# Tuning a minibinder against PTS Man IIA

The target was PTS Man IIA from Lactobacillus.

Target sequence: MQIILASHSQMANGVKKTVELIMGQQPNLHAIAAYDDEQESLEKLVTTHIEKNPHDKFLFLTDIIGGSVNTTIAQIIDDKKNMFLITGMNLPLVLTILTTKMDNYSSEQIASKLEDFFKEARKELKVVHVAAQEAEDF

Starting binder: SSSARKEELIAEARRLGQEMLDNGFDPDKFEELLEVLRELKEEDPEVQTLFLEYAAAVFRQQGEEEALEEIERKLASN

Every structure and binding outcome here was predicted by a computer model, and none was measured.

## Trial 1: F51L/A57L

The calculation strongly disfavored F51L/A57L, so the starting design remained the parent. On binder helix 3, F51 had rested against target I22, and A57 against target L95 and T99. The variant could not be placed reliably. Leucine may have crowded position 57, but either mutation could have been responsible.

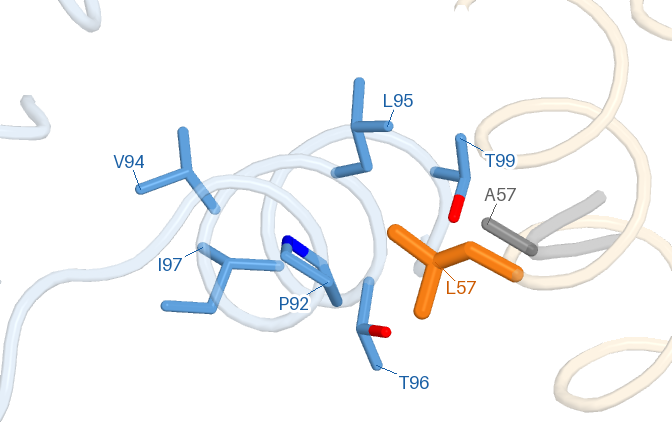
A57L overlaid on the parent's pose, with the old side chain gray, the new one orange, and target residues including L95 and T99 blue. Throughout, dashed lines are the polar contacts of just the one model drawn; a bond that most other predictions lack is treated as absent in the text.

## Trial 2: A57G/V58K

A57G/V58K was also heavily disfavored. Both original side chains had touched target T99, and no dependable binding arrangement emerged without them. Glycine can loosen a helix and lysine is costly to bury, so either might have disturbed this patch.

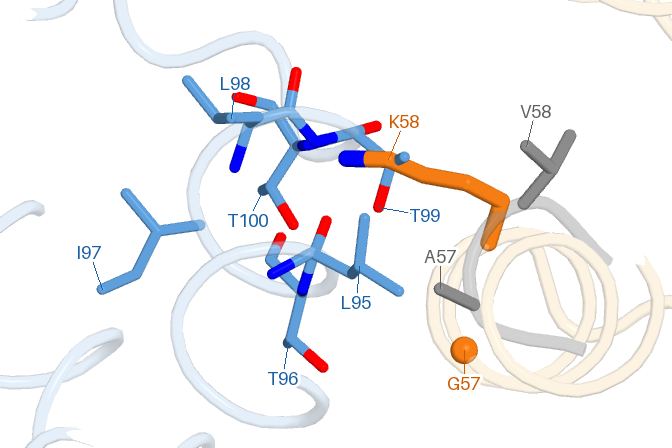
A57G/V58K overlaid on the parent's pose, near target L95, T99 and T100.

## Trial 3: A57Q

On its own, A57Q was strongly disfavored. The model found no convincing placement for the variant. Alanine's methyl group had fitted against target L95 and T99, and a long, polar glutamine probably needed more room than that site offered.

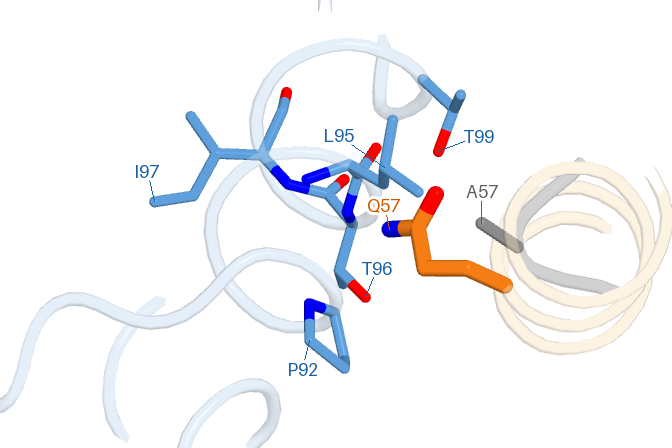
A57Q overlaid on the parent's pose, beside target L95, T96 and T99.

## Trial 4: R14Y

The calculation disfavored R14Y by a wide margin. From binder helix 1, R14 had hydrogen-bonded to the backbone of target L21 and leaned on target I22. With tyrosine, the docking became uncertain, perhaps because a rigid ring could not reproduce arginine's flexible reach.

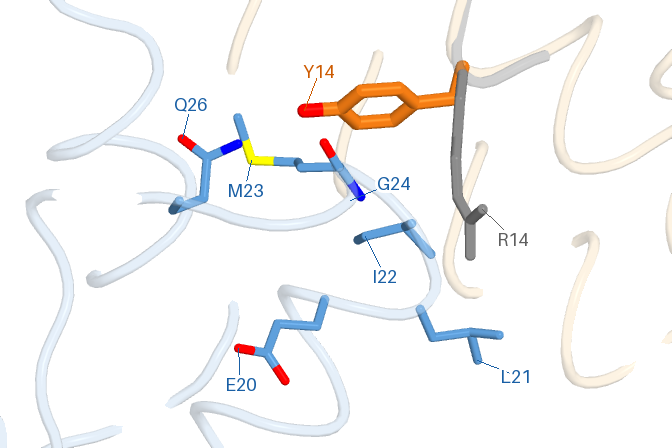
R14Y overlaid on the parent's pose, near target L21, I22 and M23.

## Trial 5: F51I/E53F

F51I/E53F was neither favored nor disfavored, and the parent stayed. Binder I51 only grazed target I22, while F53 removed a negative charge near target E124 but found no lasting partner. Elsewhere, binder Q18 gained a hydrogen bond to target Q26, while contacts with target T18, L95 and K101 were lost. Gains and losses may have cancelled.

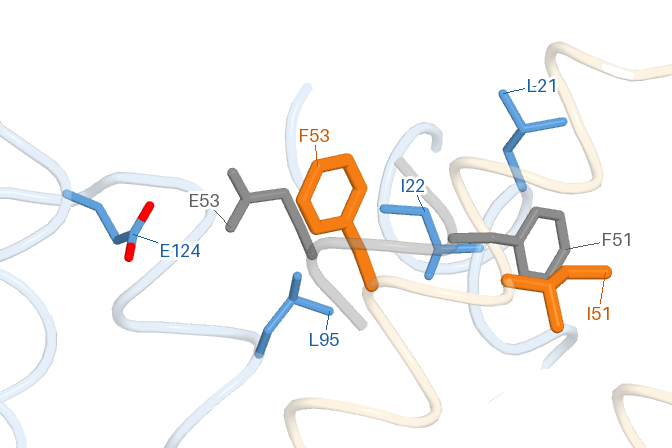
F51I/E53F with target L21, I22, L95 and E124.

## Trial 6: L21V/F51A

L21V/F51A proved strongly disfavored. Binder L21 had lain against target T99, its backbone hydrogen-bonded to target K101, and binder F51 had covered target I22. Shrinking both plausibly removed too much nonpolar surface, although the variant's placement was too uncertain to show this.

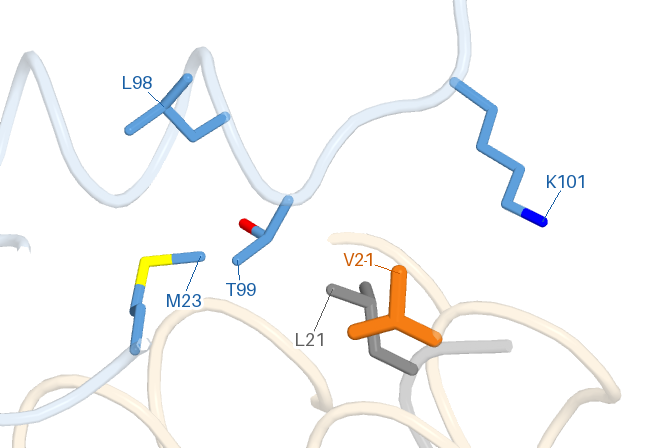
Binder L21V near target M23, T99 and K101.

## Trial 7: L50M/Q61P

The calculation was indifferent to L50M/Q61P, which was not kept. Binder M50 retained leucine's contacts with target T18 and I22 and also reached target L91. Binder P61 largely gave up glutamine's contact with target T99 and T100. Extra packing at one site may have offset the loss at the other.

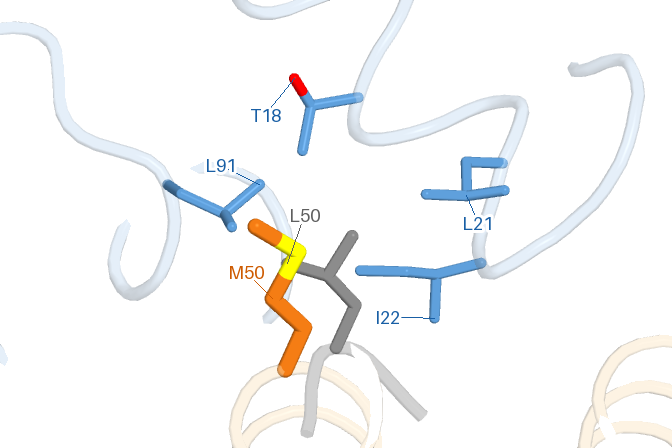
L50M among target T18, L21, I22 and L91.

## Trial 8: L21N/L75R

L21N/L75R was favored by the calculation and became the parent. On binder helix 4, L75 had made no lasting contact, whereas R75 formed a salt bridge with target E124. Binder N21 only brushed target M23, T99 and K101, while binder I10 and R14 gained contacts with target L21 and M23, respectively. The salt bridge offered a plausible explanation, but neither mutation was tested alone.

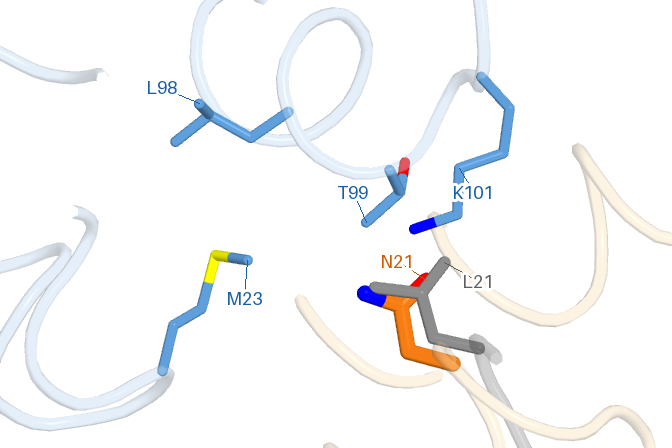
Binder L21N beside target M23, T99 and K101.

## Trial 9: A57T

The calculation disfavored A57T, and the parent was retained. Here binder A57 touched target L95, while threonine also reached target T96 and T99. The added contacts did not explain the result, though a branched side chain may have fitted awkwardly in this parent.

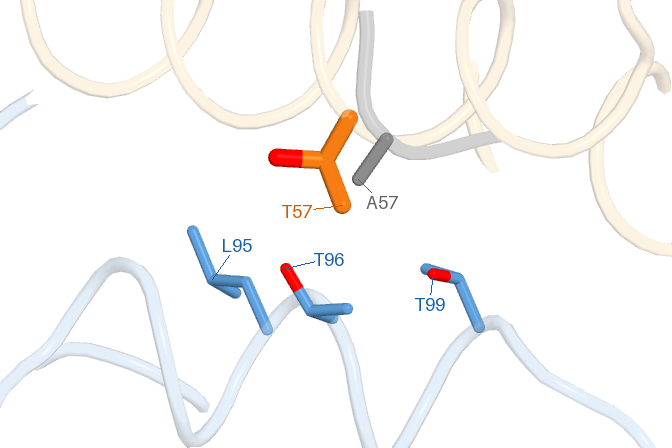
A57T with target L95, T96 and T99.

## Trial 10: N21Y/F51Y

N21Y/F51Y came out heavily disfavored. No trustworthy complex replaced the one in which binder N21 skimmed the target and F51 met target I22. A bulky ring at 21 or a hydroxyl beside the nonpolar isoleucine might have been the obstacle.

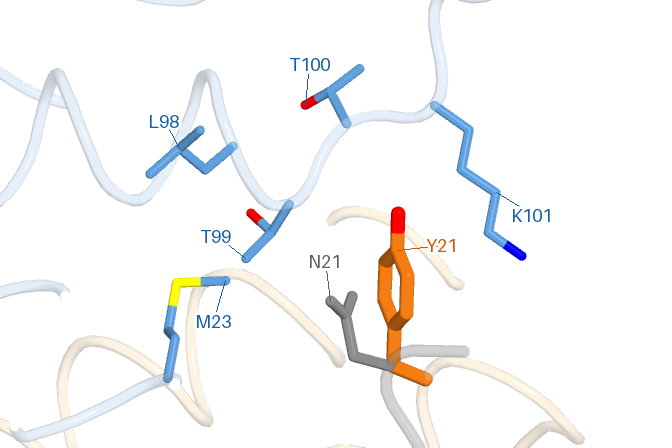
N21Y near target M23, T99 and K101.

## Trial 11: Q61L

Q61L was disfavored. Leucine still lay against target T99 and T100 but could not make glutamine's hydrogen bond to T100. Gains elsewhere, including a salt bridge from binder D22 to target K101, did not compensate, suggesting that an amide suited these threonines better than leucine did.

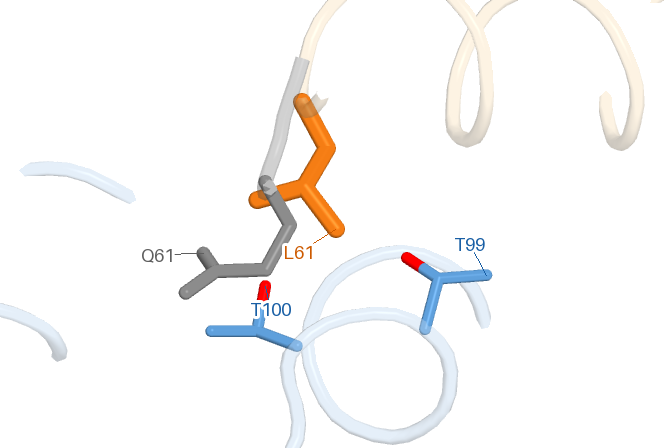
Q61L beside target T99 and T100.

## Trial 12: V47T/E53I

The calculation disfavored V47T/E53I. Binder position 47 remained in marginal contact with target L21. Binder I53 shed the charge near target E124 but had less contact with target L95 than glutamate had, and binder I10 parted from target L21. Weaker packing may have outweighed the relief from repulsion.

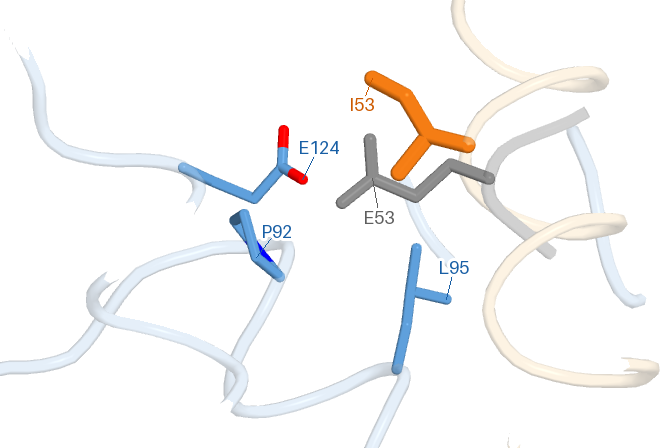
E53I with target P92, L95 and E124.

## Trial 13: Q61R/K74F

Q61R/K74F was sharply disfavored. Binder R61 gained a salt bridge to target E120 but lost glutamine's hold on target T100. Binder position 74 had no stable contact before or after, yet its neighbor R75 lost the bridge to target E124. The new ion pair apparently could not repay those losses.

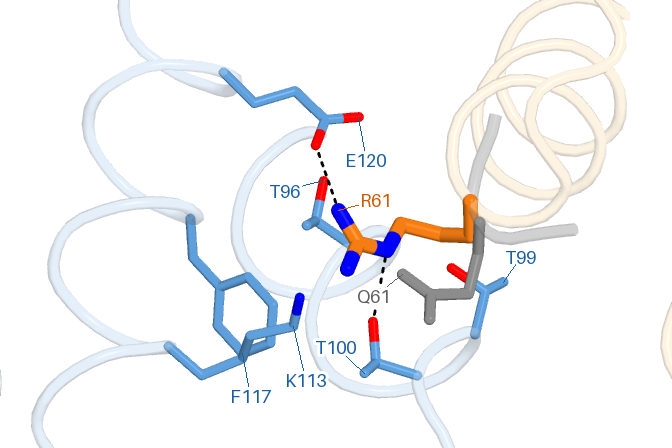
Q61R near target T99, T100 and E120.

## Trial 14: R60K/Q61N

The calculation strongly disfavored R60K/Q61N. Binder K60 kept the salt bridge to target E120, and binder N61 hydrogen-bonded to target T99 and T100, but neither packed against its partners as before. These shorter side chains may have preserved the polar chemistry at the expense of a close fit.

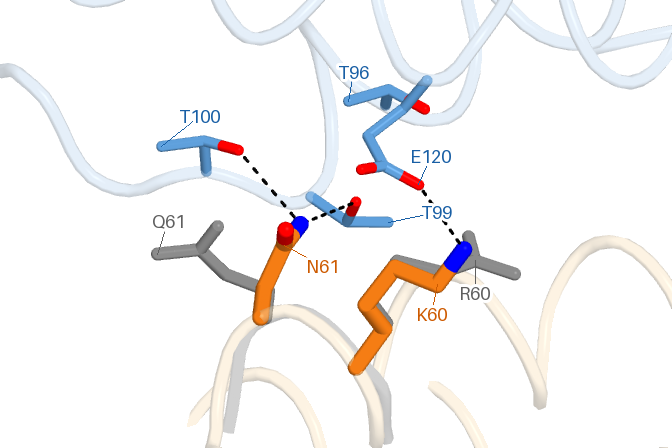
R60K/Q61N with target T99, T100 and E120.

## Trial 15: R14D/E53L

R14D/E53L was disfavored by a large margin, and its position on the target was unresolved. Binder R14 had bonded to the backbone of target L21 and lain along target M23 and G24, while binder E53 had touched target L95. Aspartate, short and unable to donate that hydrogen bond, was a plausible cause, though this pair alone could not establish it.

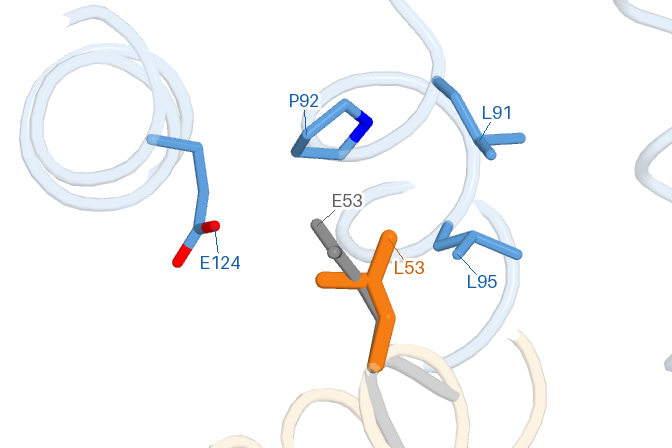
E53L near target L91, L95 and E124.

## Trial 16: G17V/E53L

The calculation favored G17V/E53L, and both mutations joined the parent. Binder L53 nestled against target L91 and L95 and removed the like charge near target E124. Leucine's shape seemed to suit this nonpolar patch better than isoleucine or phenylalanine had. Binder V17, like glycine, made no persistent contact, but may have contributed by steadying helix 1. The result also pointed toward R14D as the liability in trial 15.

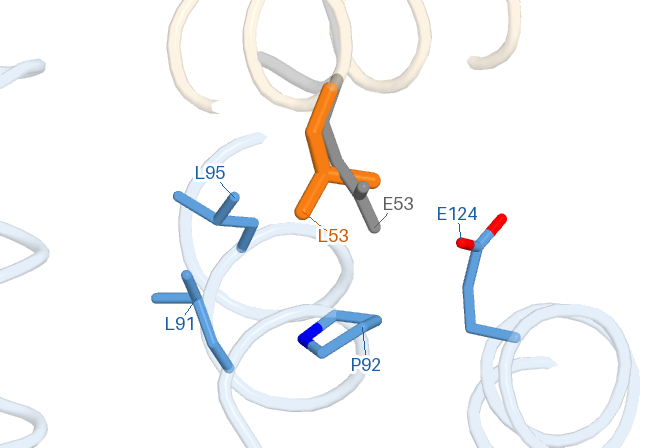
E53L among target L91, P92, L95 and E124.

## Trial 17: A57S

A57S left the prediction essentially unchanged and was not adopted. Serine replaced alanine's packing against target T99 with a hydrogen bond to the same residue, apparently an even exchange.

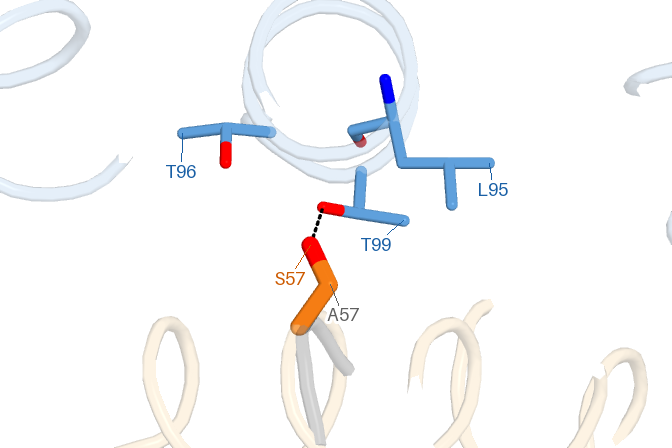
A57S beside target L95, T96 and T99.

## Trial 18: A57T

In this parent, A57T was favored and was kept. Alanine had touched target T99, whereas threonine settled against target L95 and T96. Binder R14 gained a hydrogen bond to the backbone of target I22, binder N21 met target T99, and the backbone of binder D22 bonded to target K101, although binder Q61 lost its packing against target T100.

The same mutation had been disfavored in trial 9, before G17V/E53L. That pair may have shifted how the binder sat enough to accommodate threonine, which shows why a rejected mutation can merit retesting once its surroundings change.

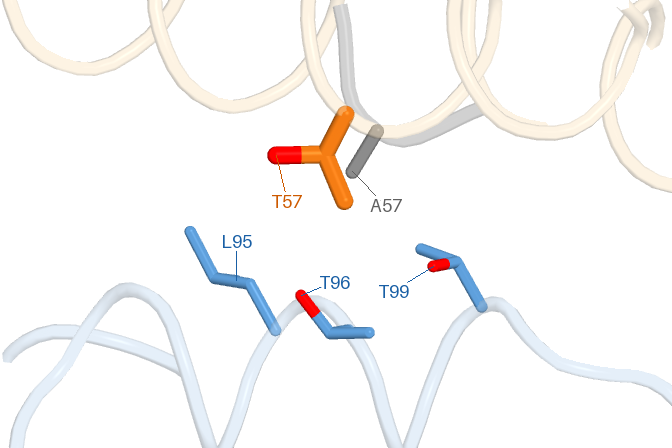
A57T against target L95, T96 and T99.

## The resulting design

The best design carried G17V/L21N/E53L/A57T/L75R. The calculation strongly favored it over the start and modelled its interface with confidence.

Final binder: SSSARKEELIAEARRLVQEMNDNGFDPDKFEELLEVLRELKEEDPEVQTLFLLYAATVFRQQGEEEALEEIERKRASN

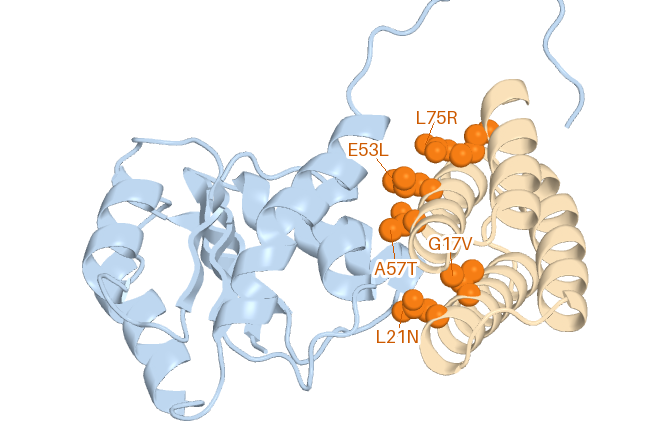
The final complex, with the target pale blue, the binder pale orange and the mutated side chains as orange spheres.

## What this target wants from a binder

The predictions favored a largely nonpolar face on binder helix 3: L50, F51 and Y54 around target I22, leucine at 53 against target L91 and L95, and V58 against target T99. Binder position 57 needed a small side chain, with threonine preferred over alanine only alongside G17V/E53L.

Around that core, they favored long polar side chains. Binder R14 reached the target backbone at L21 and I22, and binder Q61 bonded to target T96, T99 and T100. Binder R60 and R75 complemented the acidic target patch of E120 and E124.

The clearest changes to avoid were tyrosine at binder position 14, glutamine at 57 and leucine at 61, each disfavored alone. Paired mutations gave less direct warnings against aspartate at 14, lysine at 58, most replacements tried for F51, and shortening R60 and Q61 together.